Designing a nanobody against a Chloroflexota FHA domain-containing protein

This site on an FHA domain-containing protein from Chloroflexota mixes greasy isoleucine, leucine and tyrosine side chains with acidic and other polar groups. A binder has to cover the nonpolar surface without leaving those polar groups cut off from both water and hydrogen-bond partners.

Target sequence: MADDKHDTSFRSKKSNYPPMPDRPARSKTSQLGAGWKLQIQIDHIKLTVELEDDIIIGRATEQDVNPKLTVDLGIYGGYEAGVSRKHAIITRHEGGLYIEDLGSMNGTRINGFELSPNRKYRLRDNDEVEFAQLKTVFRFIRA

Starting nanobody: EVQLVESGGGVVQPGGSLRLSCVASRIPVKFSIMAWYRQTPGNQRDWLATIVGTNYTSYADSVKGRFTVSRDNAKNTVYLQMNSLRPEDTALYYCRDSLNNYWGQGTLVTVSS

Here is the predicted structure of the unmutated complex.
Amino acid sequence: MADDKHDTSFRSKKSNYPPMPDRPARSKTSQLGAGWKLQIQIDHIKLTVELEDDIIIGRATEQDVNPKLTVDLGIYGGYEAGVSRKHAIITRHEGGLYIEDLGSMNGTRINGFELSPNRKYRLRDNDEVEFAQLKTVFRFIRA
Amino acid sequence: EVQLVESGGGVVQPGGSLRLSCVASRIPVKFSIMAWYRQTPGNQRDWLATIVGTNYTSYADSVKGRFTVSRDNAKNTVYLQMNSLRPEDTALYYCRDSLNNYWGQGTLVTVSS
Repeated sequence: MADDKHDTSFRSKKSNYPPMPDRPARSKTSQLGAGWKLQIQIDHIKLTVELEDDIIIGRATEQDVNPKLTVDLGIYGGYEAGVSRKHAIITRHEGGLYIEDLGSMNGTRINGFELSPNRKYRLRDNDEVEFAQLKTVFRFIRA
Repeated sequence: EVQLVESGGGVVQPGGSLRLSCVASRIPVKFSIMAWYRQTPGNQRDWLATIVGTNYTSYADSVKGRFTVSRDNAKNTVYLQMNSLRPEDTALYYCRDSLNNYWGQGTLVTVSS
């Protein structure tokens, strides 16, 4: 009996950004421009992150240097919460922000919805984002 | 198991100062979100201060400029320096590991003449 499971069809790596809605939300953060920054709130601590480039979120360890991290959640409780070394990435696309779980061990959730790994999801003002067990709130603010 | 032990409470006159200590076991305070709260009878616990990372701190408006949170990683200890104390600061003061939701037993501070 021949088992023909050698299907080598290769799907194109086209854009995996979700379609933009026909009518944008009435959020003041639906169109990000110059002077906007990202605030990540962890408990009562507020971190400000620049929106100049991709934002790589994870944790470093003393034994594993990750020179590409923008946000090291390890020092904000990420070690105990189970945050992966390369956990997620935030990218800009057509005036919006998107978050993608990079295959983390313990997952990423937006407002309780667990993200599929390696897919981009729209990130909106006041979203509650969980990196593993670490609960955060994302806000778009002006400097 | 995780334990947080507060100390340094006592009776002090208005305008006085007091330093509280919170010694943690089985968790490194440098990798957690450590906070101070206080509670008066009949009320919910009020957040006062948080310390995370090396030096990132945040304070409730009611204590800004009077209270300072700090940490000694070698002693696995978090401190709350309280200056210019007022009678309304009388409360039971708690240390909290906000990430894992552990609380200490509290240390009583009484500010009275």

Numbering is sequential along each chain rather than by an antibody scheme, and every mutation is in the nanobody. All structures and binding effects here are model predictions, so experiments might show otherwise.

In the starting design, which is the first lead, the nanobody's CDR2 loop lies against target His44, Ile45, Ile75 and Tyr76. CDR1 meets target Asp43 and Tyr79, while CDR3 reaches target Asp43, Gly77 and Glu80.

What happens on mutating Phe31 to Asp and Tyr56 to Trp?

Prediction: Predicted affinity decreases. In the lead, Phe31 of CDR1 rests on target Tyr79, and Tyr56 of CDR2 on target Ile45. The new design cannot be placed reliably, so its contacts are unknown.

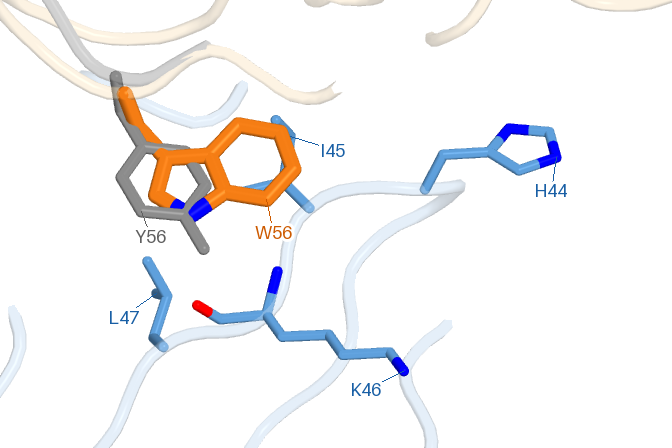
Tyr56 to Trp, overlaid on the earlier pose near target His44 and Ile45, with the old side chain gray, the new one orange and target residues blue. Here and below, any dashes link polar atoms that lie close in one sampled model; the discussion ignores those that don't recur across predictions.

How do Lys30 to Arg and Val52 to Leu fare?

Prediction: The pair decreases predicted affinity and leaves the binding position uncertain. Lys30 has no lasting target contact, whereas Val52 sits against target Ile45 and Tyr76, where a longer leucine may fit poorly.

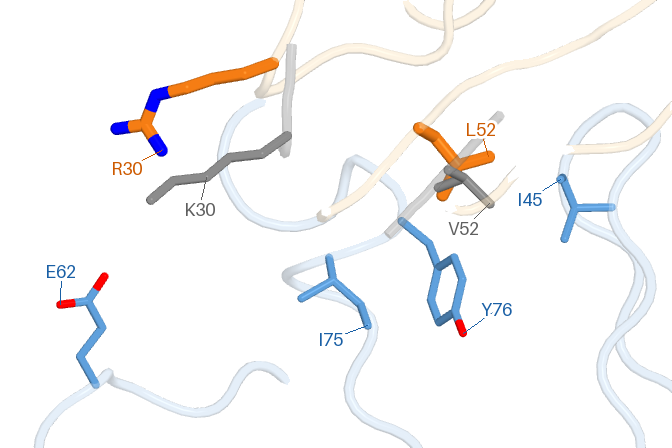
Val52 to Leu and Lys30 to Arg, with target Ile45, Glu62, Ile75 and Tyr76.

What about Ile33 to Met with Thr50 to Tyr?

Prediction: Predicted affinity decreases, and no dependable complex emerges. Ile33 touches target Asp43 in the lead, and Thr50 touches target Ile45. Both are compact, branched residues, so longer replacements may crowd the interface.

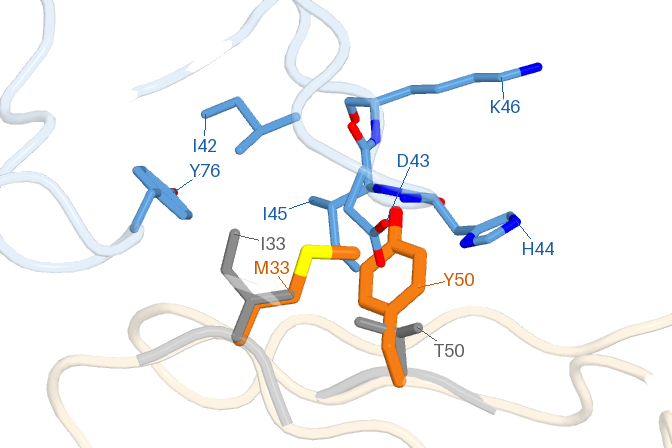
Ile33 to Met and Thr50 to Tyr, overlaid on the earlier pose near target Asp43, His44 and Ile45.

What follows from Val52 to His, Tyr56 to Leu and Leu99 to Phe?

Prediction: Together they decrease predicted affinity. The mutations alter CDR2 residues covering target Ile45, as well as the CDR3 leucine against target Gly77 and Glu80. Without a trustworthy structure, the cause stays open.

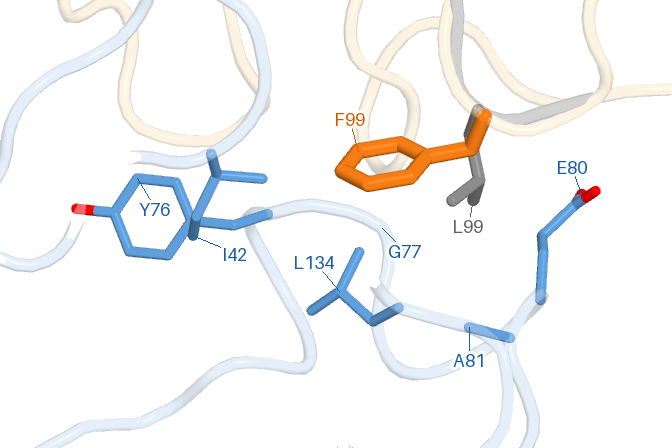
Leu99 to Phe, overlaid on the earlier pose near target Gly77, Glu80 and Ala81.

How does the design respond to Ser98 to Asn and Asn100 to Trp?

Prediction: Predicted affinity increases, making this the current lead. In CDR3, Asn98 keeps serine's hydrogen bond to target Asp43 and adds packing there. Trp100 reaches target Gln133, whereas Asn100 has no steady partner. The extra covered surface may explain the gain, though contacts also shift elsewhere, with nanobody Pro28 now meeting target Glu80.

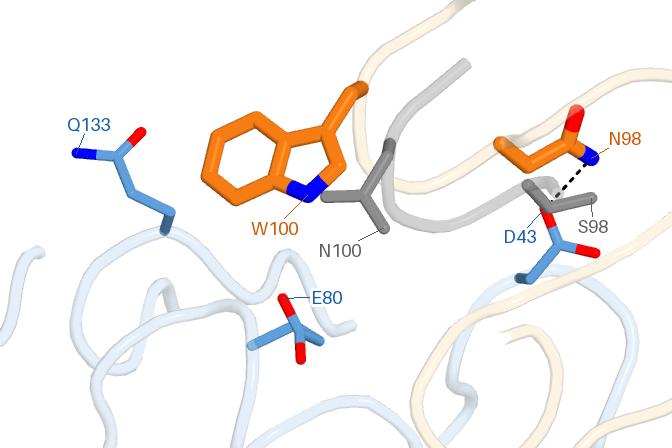
Ser98 to Asn and Asn100 to Trp, with target Asp43, Glu80 and Gln133.

What do Tyr56 to Arg and Leu99 to Phe do?

Prediction: Predicted affinity decreases sharply, with no reliable placement. In the current lead, Tyr56 covers target Ile45, Ile75 and Tyr76 and hydrogen-bonds to the last, while Leu99 touches target Glu80 and Ala81. A charge may suit the greasy patch poorly, or phenylalanine may be too bulky.

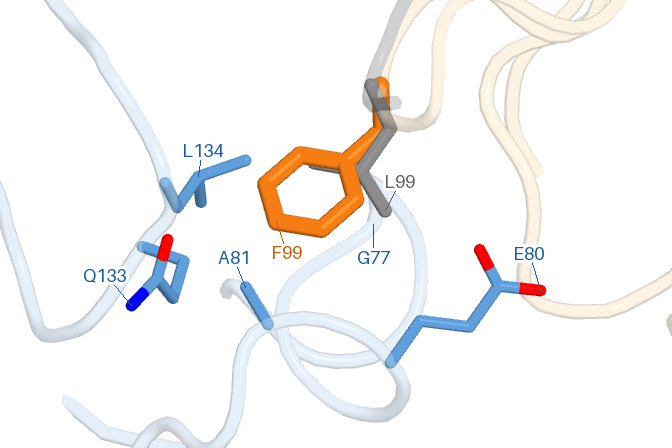
Leu99 to Phe, with target Gly77, Glu80 and Ala81.

What is the effect of Pro28 to Ala with Thr50 to Ile?

Prediction: There is a decrease in predicted affinity. Ala28 only grazes target Glu80. Ile50 lies against target His44 and Ile45 but lacks the hydroxyl through which the current lead's Thr50 bonds to target Asp43. Nanobody Ser58 also loses its hydrogen bond to the target His44 backbone, suggesting that the new packing does not repay the losses.

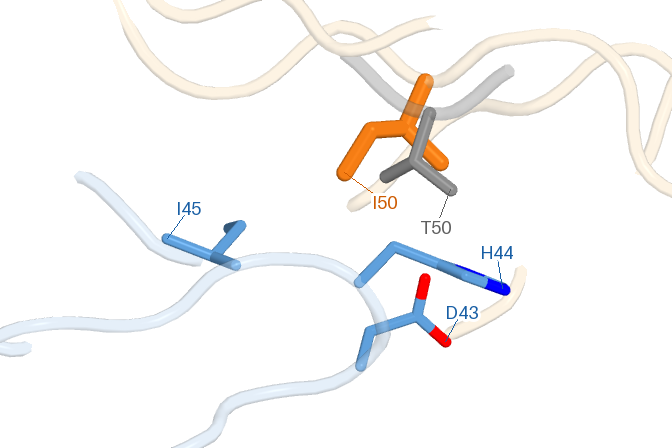
Thr50 to Ile, with target Asp43, His44 and Ile45.

How do Tyr56 to Ile and Leu99 to Asn compare with the current lead?

Prediction: Predicted affinity decreases greatly, and the complex is uncertain. Isoleucine removes the ring and hydroxyl that meet target Tyr76, while asparagine puts a polar amide where leucine touches target Glu80 and Ala81. This design alone cannot separate the two effects.

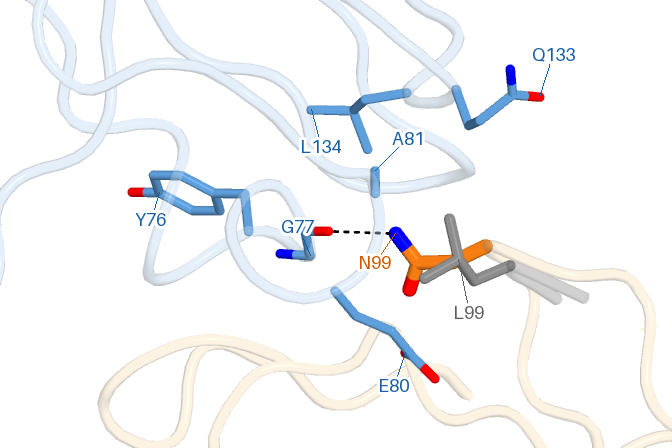
Leu99 to Asn, with target Gly77, Glu80, Ala81 and Leu134.

What about Pro28 to Thr with Tyr56 to Ile?

Prediction: Predicted affinity increases greatly, and this becomes the current lead. Thr28 gives up proline's contact with target Glu80. Ile56 still covers target Ile45 and Tyr76, without tyrosine's hydrogen bond. Nanobody Thr50 regains target Ile45, and Trp100 gains target Glu80. A compact residue at 56 may let the interface settle better, which casts suspicion on Asn99 in the previous design.

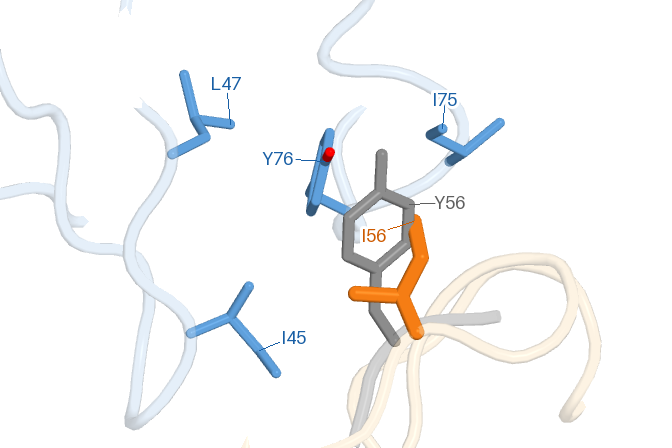
Tyr56 to Ile, with target Ile45, Leu47, Ile75 and Tyr76.

What comes of Phe31 to Ser, Asn98 to Tyr and Leu99 to Tyr?

Prediction: A large decrease in predicted affinity follows, with no credible binding arrangement. The current lead's Phe31 touches target Tyr79 and Glu80, its Asn98 bonds to target Asp43, and its Leu99 meets target Gly77, Glu80 and Ala81. Adjacent tyrosines may overfill the space around CDR3.

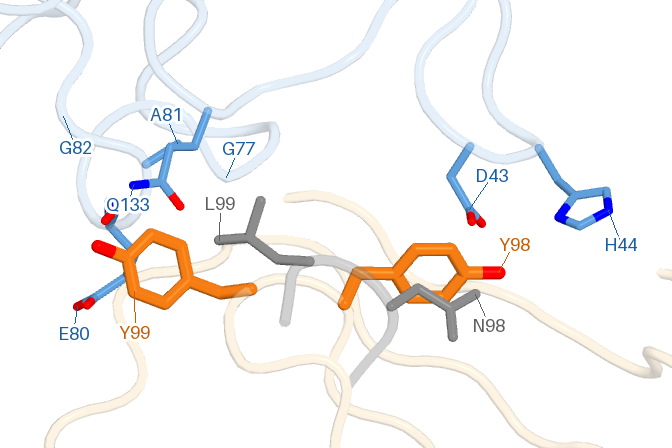
Leu99 to Tyr and Asn98 to Tyr, overlaid on the earlier pose near target Asp43, Gly77 and Glu80.

How does Phe31 to Ser fare with Trp100 to Leu?

Prediction: Predicted affinity is essentially unchanged, and the current lead stays. Ser31 keeps target Glu80 but loses target Tyr79, and Leu100 only brushes target Gln133. The backbone hydrogen bond from nanobody Gly53 to target Ile75 also disappears. These losses do not explain the level result, but neither ring seems indispensable.

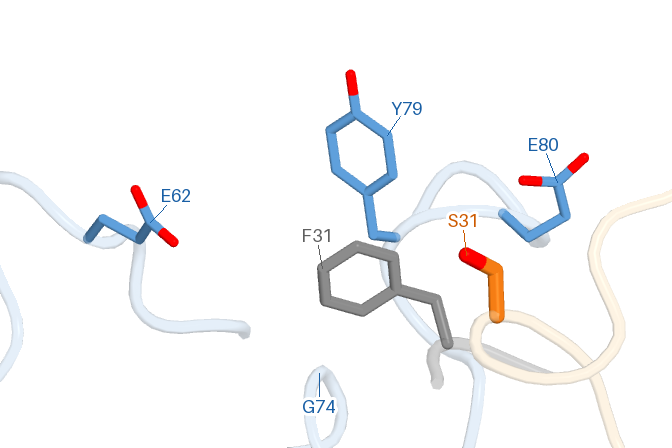
Phe31 to Ser, with target Tyr79 and Glu80.

What happens with Ile33 to Thr and Ile56 to Thr?

Prediction: Predicted affinity decreases steeply, and the new contacts cannot be established. Ile33 rests on target Asp43 in the current lead, and Ile56 on target Ile45 and Tyr76. Threonine keeps the branching but is smaller and more polar, so lost nonpolar surface is a plausible cause.

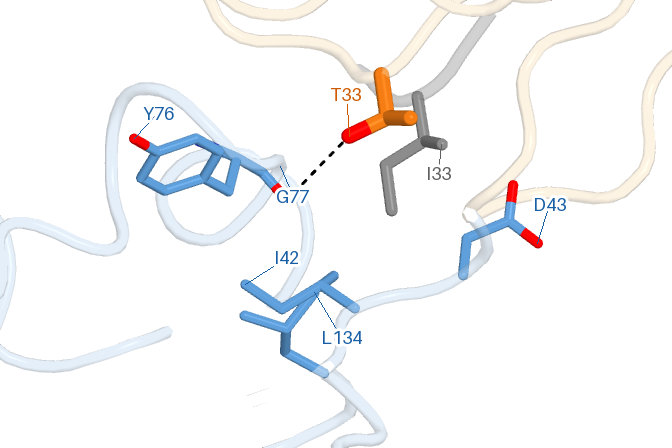
Ile33 to Thr, with target Ile42, Asp43 and Tyr76.

What do Phe31 to Asn and Asn98 to His bring?

Prediction: They decrease predicted affinity greatly. Asn31 loses target Tyr79 and scarcely reaches target Gly77 and Glu80, while nanobody Trp100 leaves target Glu80 and Ala81. His98 keeps the hydrogen bond to target Asp43, and nanobody Arg96 adds a salt bridge there, apparently without making up for the lost packing.

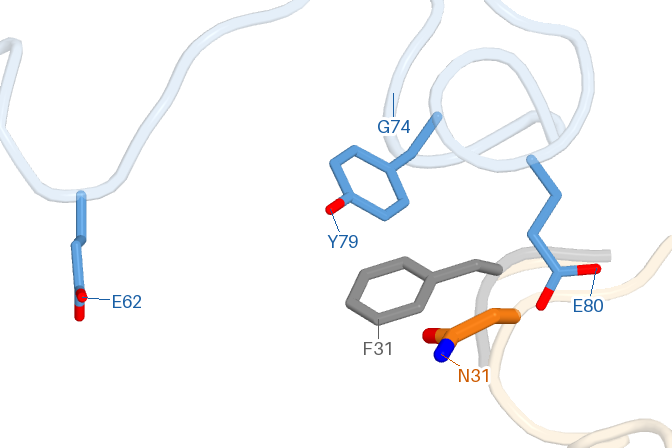
Phe31 to Asn, with target Tyr79 and Glu80.

How about Phe31 to Trp with Leu99 to Gly?

Prediction: Predicted affinity decreases sharply, leaving no well-defined complex. Tryptophan enlarges the ring beside target Tyr79. Glycine removes the side chain facing target Gly77, Glu80 and Ala81, and may also loosen CDR3.

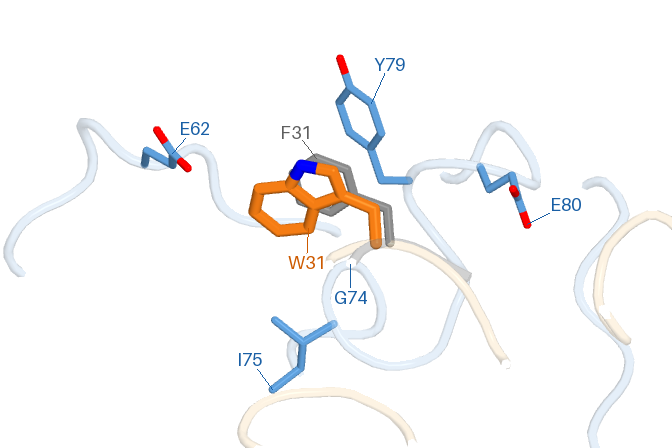
Phe31 to Trp, with target Ile75, Tyr79 and Glu80.

What results from Thr28 to Asn, Phe31 to Tyr and Asn98 to Ala?

Prediction: Predicted affinity increases, and all three mutations enter the current lead. Position 28 remains without a steady partner, and Tyr31 keeps phenylalanine's contacts with target Tyr79 and Glu80. Ala98 loses the hydrogen bond to target Asp43 and hardly reaches it. The contacts do not account for the gain, but that bond appears dispensable.

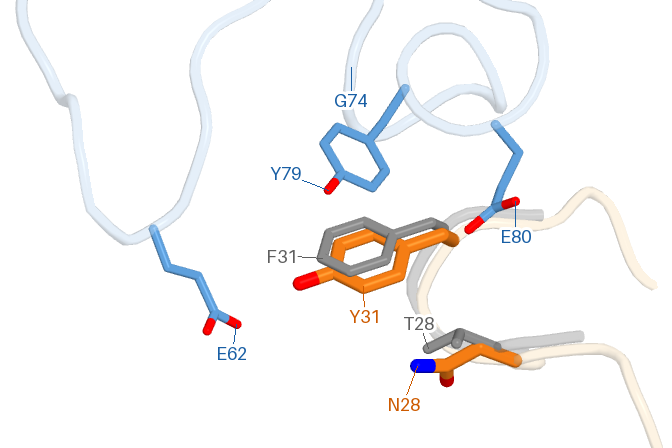
Phe31 to Tyr and Thr28 to Asn, with target Tyr79 and Glu80.

What is the effect of Thr57 to Trp and Ser58 to Leu?

Prediction: Predicted affinity decreases. Thr57 skims target Ile45, whereas Trp57 finds no stable contact. Leu58 trades serine's hydrogen bond to the target His44 backbone for packing against target Ile45. Hydrogen bonds from nanobody Trp47 to target His44 and from nanobody Thr50 to target Asp43 vanish too, suggesting a disrupted polar network.

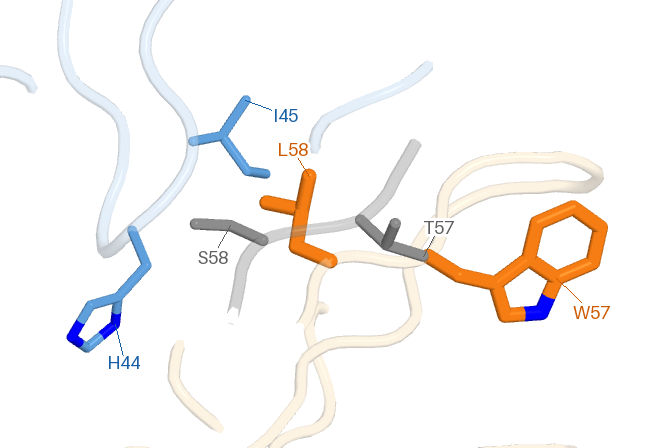
Ser58 to Leu and Thr57 to Trp, with target His44 and Ile45.

The best design overall carries Pro28 to Asn, Phe31 to Tyr, Tyr56 to Ile, Ser98 to Ala and Asn100 to Trp. Its predicted affinity is far above that of the start, and its interface is modelled with confidence.

Final nanobody: EVQLVESGGGVVQPGGSLRLSCVASRINVKYSIMAWYRQTPGNQRDWLATIVGTNITSYADSVKGRFTVSRDNAKNTVYLQMNSLRPEDTALYYCRDALWNYWGQGTLVTVSS

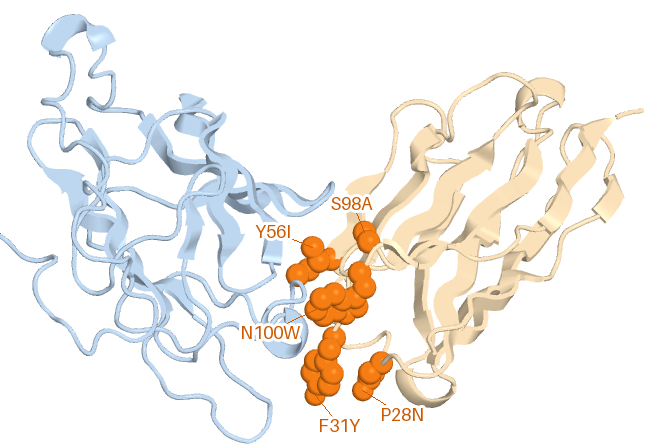
The whole final complex, with the target pale blue, the nanobody pale orange and side chains that differ from the start as orange spheres.

The predictions favor compact nonpolar side chains over target Ile45 and Tyr76, supplied by nanobody Val52 and Ile56 with Ile33 alongside, while nanobody Gly53 bonds to the target Ile75 backbone. Around target Asp43 and His44, they favor polar partners: hydrogen bonds from nanobody Trp47, Thr50 and Ser58, and a salt bridge from its Arg96.

Near the target's short helix, the favored design sets Tyr31 against target Tyr79 and Glu80, Leu99 against target Gly77, and Trp100 against target Glu80, Ala81 and Gln133. The rings at 31 and 100 can be replaced together at little predicted cost, and a small residue suffices at 98.

The predictions argue against replacing nanobody Leu99, putting bulkier residues at 50, 52 or 58, or placing arginine or threonine at 56. Because every design combines mutations, these preferences for individual positions remain inferences.